Researcher: A lone arginine flanks a largely hydrophobic patch on our target, a thioredoxin from Paenibacillus.

The target sequence is MKLPEWTEQELLRRPAVLSLDEHKEGPRYVLLVTPLCGTCQAARRMLEIVAVMDPGLRLGLADINLCRELAGAWRIESVPCLVETRGGRVLRKRYRMEGVPALREWISAGGSP

The starting minibinder is PNKETRKVIREGLEALANAVENPKKVDVKEFKSYKKKLEKELKKLSPKDKRLKRIAKRLIELLEEFIPMFEEAQKANQ

How do they meet?

Modeller: Binder helices 1 and 3 cover a mostly helical surface containing that arginine, R45, along with E48, I49, V52 and M53. All structures and binding outcomes here are computed predictions, not measurements.

Researcher: The first round changes the binder from L to E at position 13 and M to Q at position 69. L13 rests on target V52 and M53, and M69 on R45. What happens?

Modeller: The pair is expected to hurt badly, and no reliable complex emerges. Burying a charge against hydrophobic residues is probably costly, though Q69 may contribute.

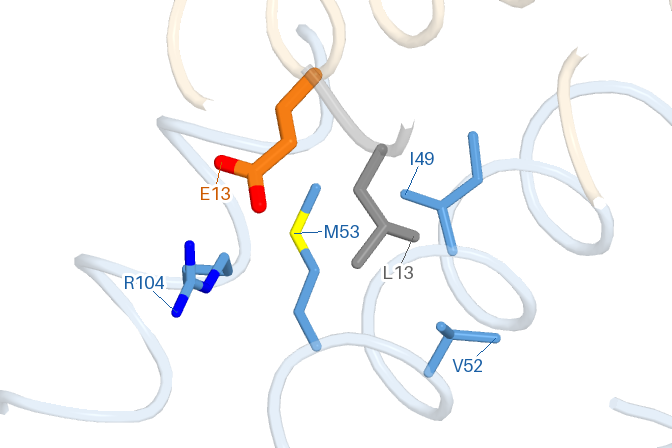
L to E at position 13 near target I49, V52, M53 and R104, with old side chains gray, new ones orange and target residues blue throughout. Here and below, any dashes link polar atoms that lie close in one sampled model; the text goes by what most predictions agree on, which may be fewer bonds.

Researcher: What about L to F at position 13, R to Y at position 58 and L to Q at position 62? R58 grazes target M1, V52 and P55, while L62 lies against E48 and I49.

Modeller: This ranks far lower, with no convincing placement. Added bulk and lost hydrophobic packing are both plausible causes.

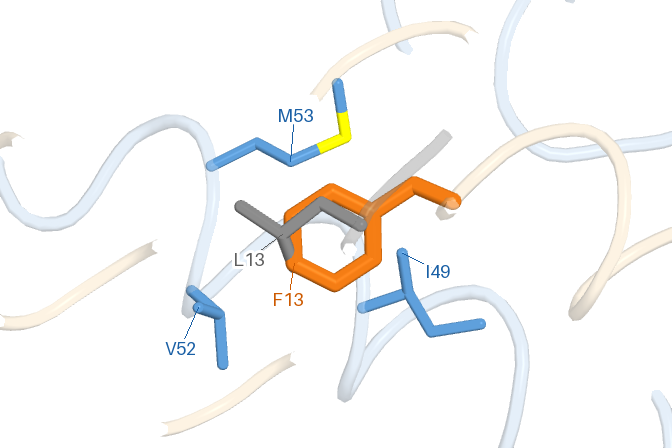
L to F at position 13, with target I49, V52 and M53.

Researcher: Next come D to E at position 49, in a binder loop without steady target contact, and E to D at position 65, near target E48.

Modeller: The variant ranks higher and becomes the parent sequence. Binder E49 stays uninvolved, while D65 hydrogen-bonds to the target's M1 backbone. The shorter acid may ease repulsion from E48, although neither substitution is isolated.

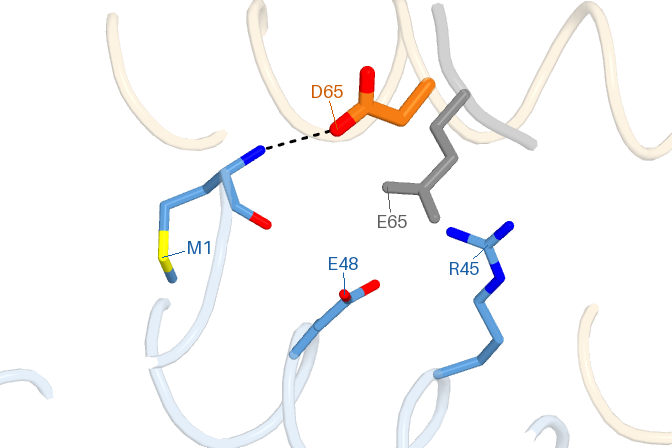
E to D at position 65, with target M1, R45 and E48.

Researcher: And L to P at position 62, the leucine against target E48 and I49?

Modeller: That is predicted to be severely damaging, leaving no dependable pose. Proline probably distorts helix 3 as well as removing leucine's packing.

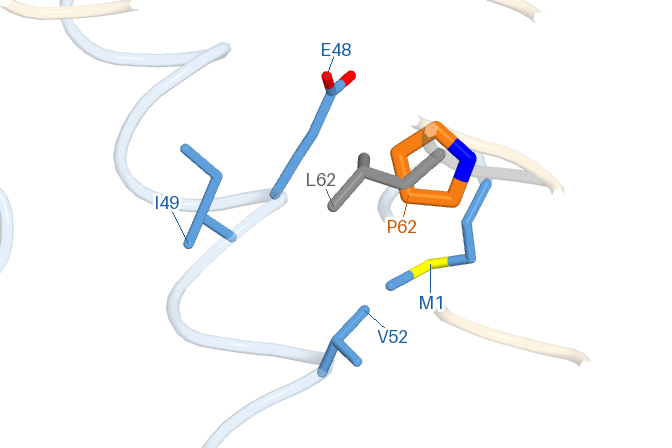
L to P at position 62, overlaid on the earlier pose, with target M1, E48, I49 and V52.

Researcher: Take L to V at position 16 and E to K at position 61. L16 meets target I49, and E61 now only brushes M1.

Modeller: Binding is far less likely, by the model, which cannot place the binder confidently. Valine may fall short of I49, but the charge reversal could also matter.

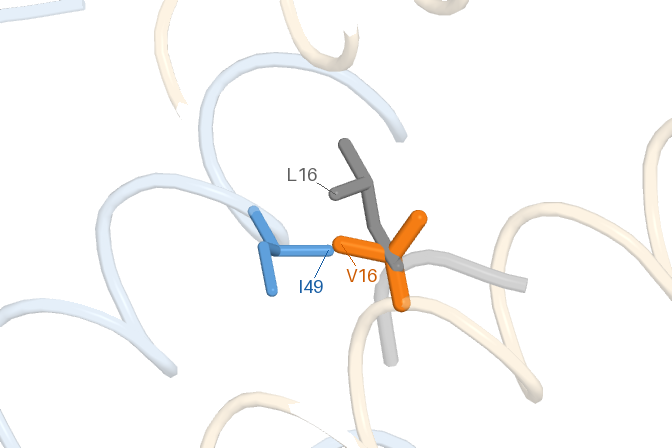
L to V at position 16, with target I49.

Researcher: How does R to H at position 58 fare? The arginine skims target M1 and V52.

Modeller: It ranks far lower, without a trustworthy complex. Such light contacts don't explain that, though arginine's reach or charge may be important.

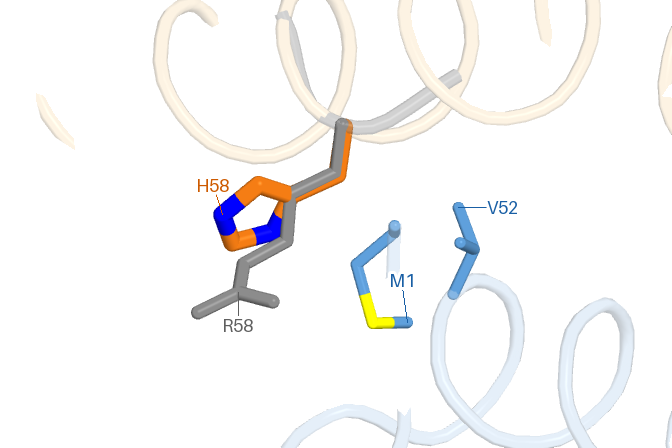
R to H at position 58, overlaid on the earlier pose, with target M1 and V52.

Researcher: Then I to T at position 55, where the isoleucine just reaches target V52?

Modeller: This is expected to help, and it joins the parent sequence. T55 still grazes V52, and binder L62 now packs there too. Perhaps the smaller side chain lets helix 3 settle differently.

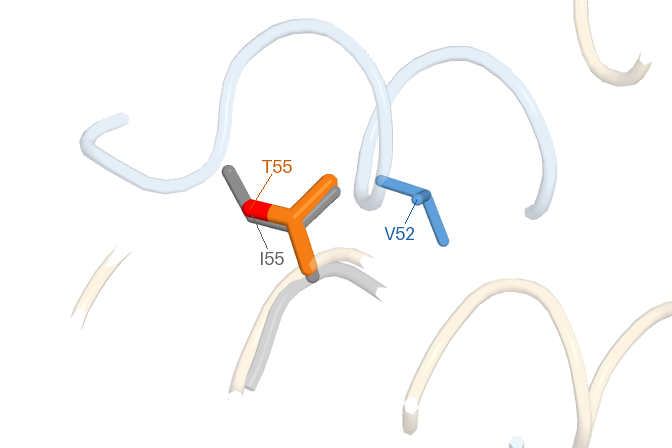
I to T at position 55, with target V52.

Researcher: This round has E to Q at position 41, L to A at position 59 and F to Y at position 70. Only L59 touches the target, lightly, at V52.

Modeller: Together they are predicted to be advantageous, and all carry forward. Their own contacts are unchanged, but binder V20 shifts from target I49 to A42 and M46. That suggests a subtle reseating, attributable to no single substitution.

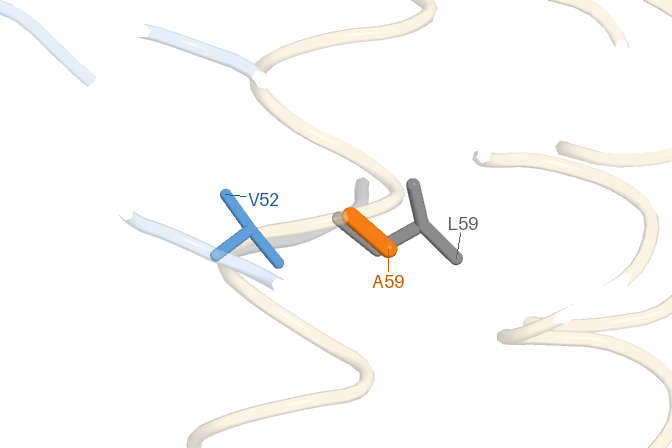
L to A at position 59, with target V52.

Researcher: Consider E to T at position 14, K to D at position 29 and Y to F at position 34. E14 brushes target M53, and the others have no steady contact.

Modeller: They are predicted to be tolerated, without gain, so the parent sequence stays. None of the new residues holds a contact, suggesting the M53 touch is dispensable.

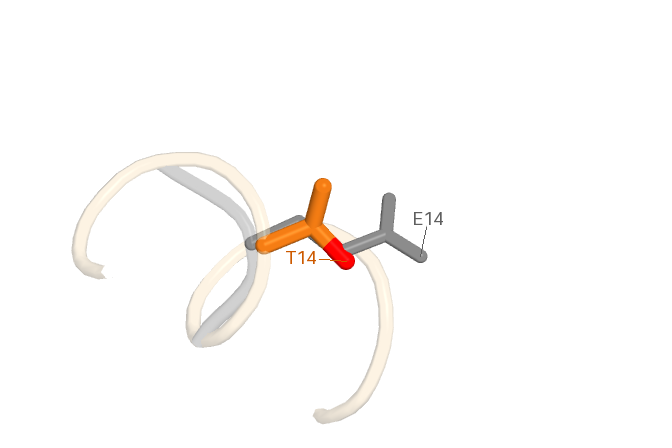
E to T at position 14, with no target residue near enough to draw.

Researcher: What of R to T at position 54, which lacks a lasting target contact?

Modeller: It ranks about level and isn't kept. Threonine also stays clear of the target, which probably explains the indifference.

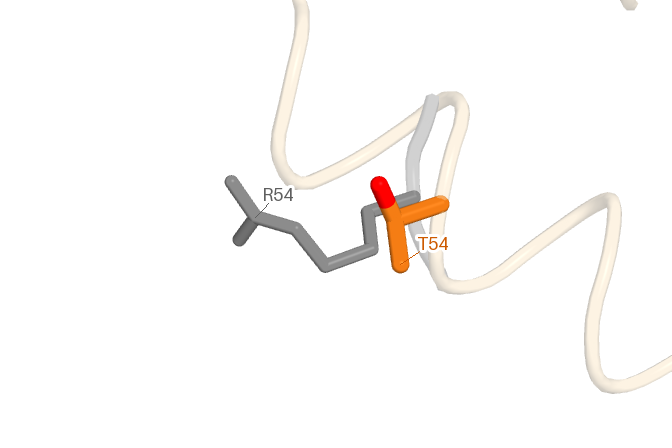
R to T at position 54, with no target residue in drawing range.

Researcher: And V to Y at position 20, the valine on target A42 and M46?

Modeller: The model makes this much less likely to bind. Y20 keeps both partners and binder D65 gains a salt bridge to target R45, but binder E21 loses target G99. The ring probably pushes helix 1 out of place.

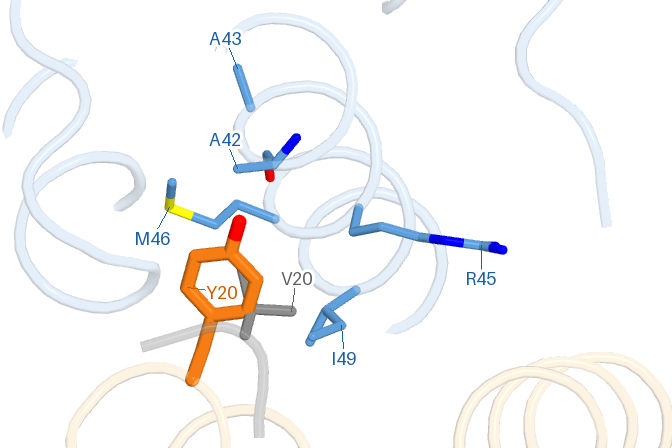
V to Y at position 20, with target A42, A43, R45, M46 and I49.

Researcher: Now L to A at position 16, A to L at position 17 and V to W at position 20. L16 touches target I49, A17 touches V100, and V20 touches A42 and M46.

Modeller: The set is expected to hurt greatly, and the pose becomes uncertain. Plausibly it leaves a gap over I49 while crowding the neighboring positions.

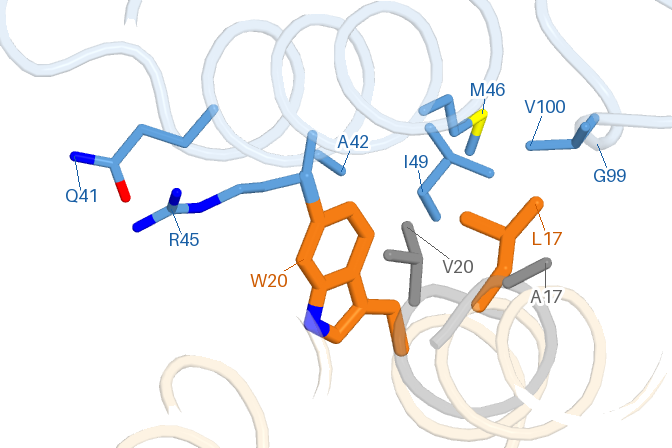
V to W at position 20 and A to L at position 17, with target Q41, A42, R45, M46, I49, G99 and V100.

Researcher: What about L to I at position 13, A to F at position 17 and L to W at position 62? L13 now covers target I49, V52 and M53, with A17 on V100 and L62 on E48 and I49.

Modeller: These rank far lower, with no credible docking. All are hydrophobic, so shape is the likely problem.

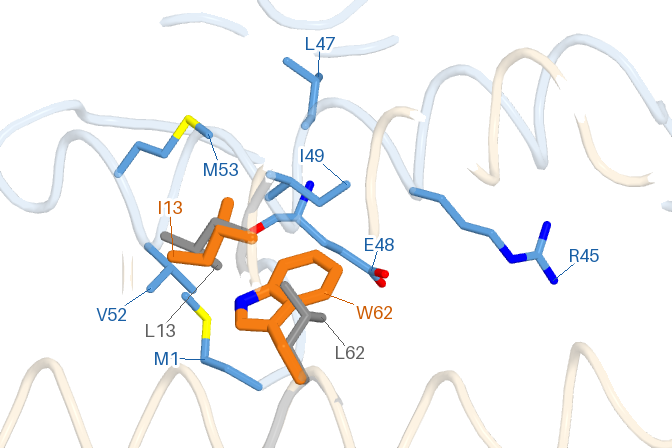
L to W at position 62 and L to I at position 13, overlaid on the earlier pose, with target M1, R45, L47, E48, I49, V52 and M53.

Researcher: Suppose L to F at position 13, over that same patch, accompanies F to M at position 66, which lies on target R45 and I49.

Modeller: The prediction is heavily damaging, and no firm pose results. F13 may be too bulky, or M66 may miss the ring's broad packing surface.

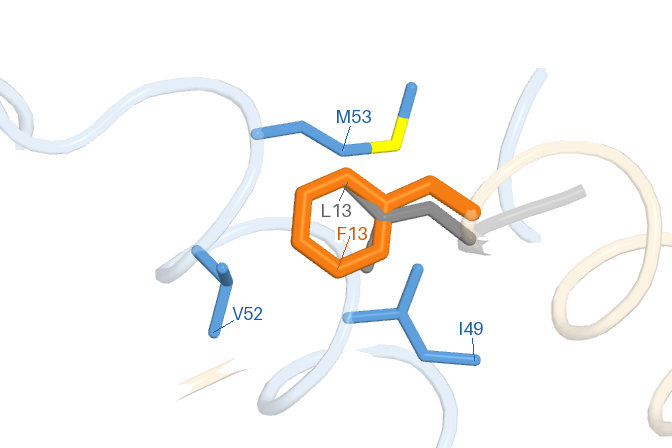
L to F at position 13, beside target I49, V52 and M53.

Researcher: Next are E to D at position 21 and M to L at position 69, which rest on target G99 and R45, respectively.

Modeller: The variant ranks lower and is dropped. D21 only skims target M46 and G99, and L69 hardly reaches R45. Both side chains are shorter, so reach probably counts.

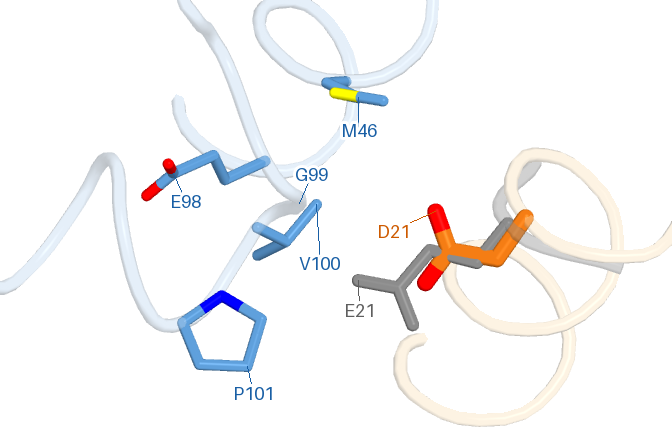
E to D at position 21, with target M46, E98, G99, V100 and P101.

Researcher: How about A to W at position 17, F to W at position 66 and M to K at position 69? A17 meets target V100, F66 meets R45 and I49, and M69 meets R45.

Modeller: This is far less likely to bind, by the model. W17 spreads across target I49, M53, V100 and P101, and W66 adds a hydrogen bond to E48. However, K69 scarcely touches R45, binder E21 loses G99, and binder D65 nears E48. Crowding and like charges may outweigh the added contacts.

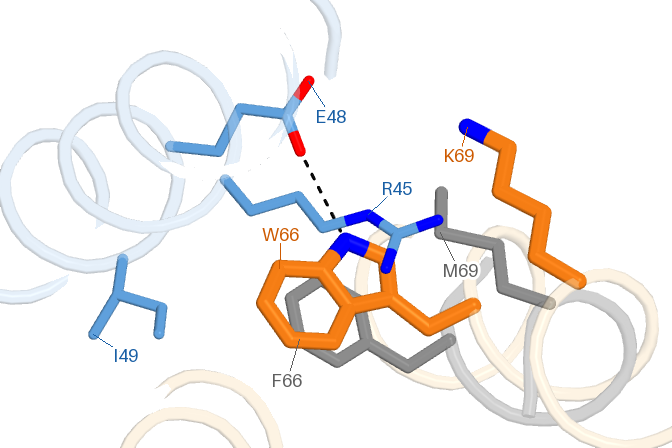
F to W at position 66 and M to K at position 69, with target R45, E48 and I49.

Researcher: Then L to E at position 13, E to D at position 21 and L to R at position 62? The leucines flank target I49, and E21 lies on G99.

Modeller: Expect these to hurt severely, as the model finds no secure placement. Charges replacing both leucines probably spoil the hydrophobic center.

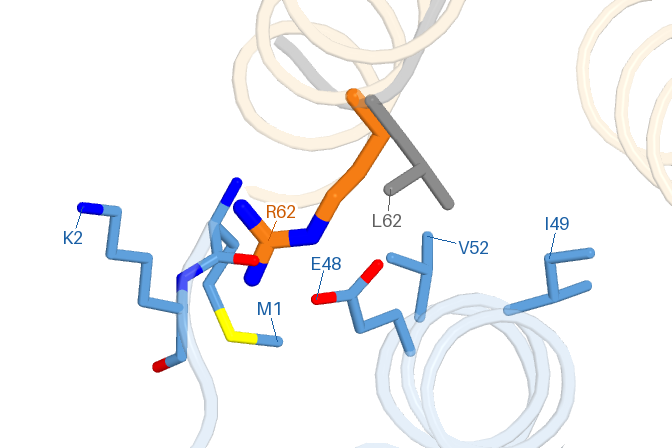
L to R at position 62, overlaid on the earlier pose, with target M1, K2, E48, I49 and V52.

Researcher: And K to N at position 24, in a loop without steady target contact?

Modeller: It is predicted to be tolerated but no better, so it isn't adopted. N24 likewise stays off the interface.

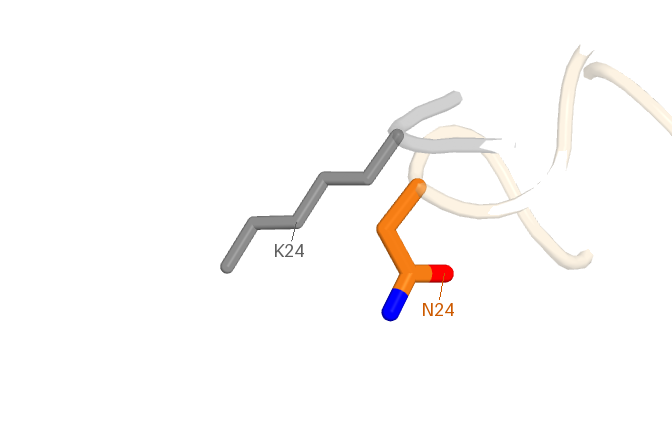
K to N at position 24, with no target residue close enough to show.

Researcher: Which design comes out best?

Modeller: The parent sequence from round eight ranks far higher than the start, with a confidently predicted interface. It carries Q41, E49, T55, A59, D65 and Y70.

Its sequence is PNKETRKVIREGLEALANAVENPKKVDVKEFKSYKKKLEKQLKKLSPKEKRLKRTAKRAIELLEDFIPMYEEAQKANQ

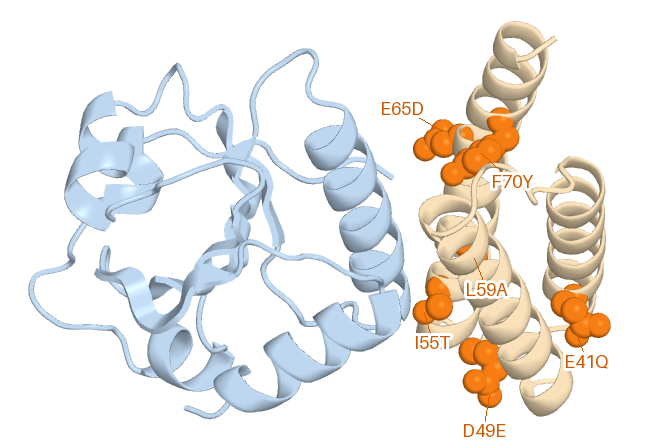
The final complex, target pale blue and binder pale orange, with side chains that differ from the start as orange spheres.

Researcher: What does this target want from a binder?

Modeller: The predictions favor leucines at binder positions 13, 16 and 62 around target I49, with F66 and M69 along R45. They favor small A17 and V20 against target V100, A42 and M46, and long side chains at the edges: E21 on target G99, R58 on V52, and E61 hydrogen-bonding to the M1 backbone. Many of these preferences are inferred from combined substitutions.

The gains come from the periphery, including smaller residues at binder positions 55, 59 and 65, although only T55 is isolated and D65's hydrogen bond doesn't persist. The predictions disfavor charges in the hydrophobic center, proline at position 62, histidine at position 58 and large rings at positions 17 and 20, even when those rings add contacts.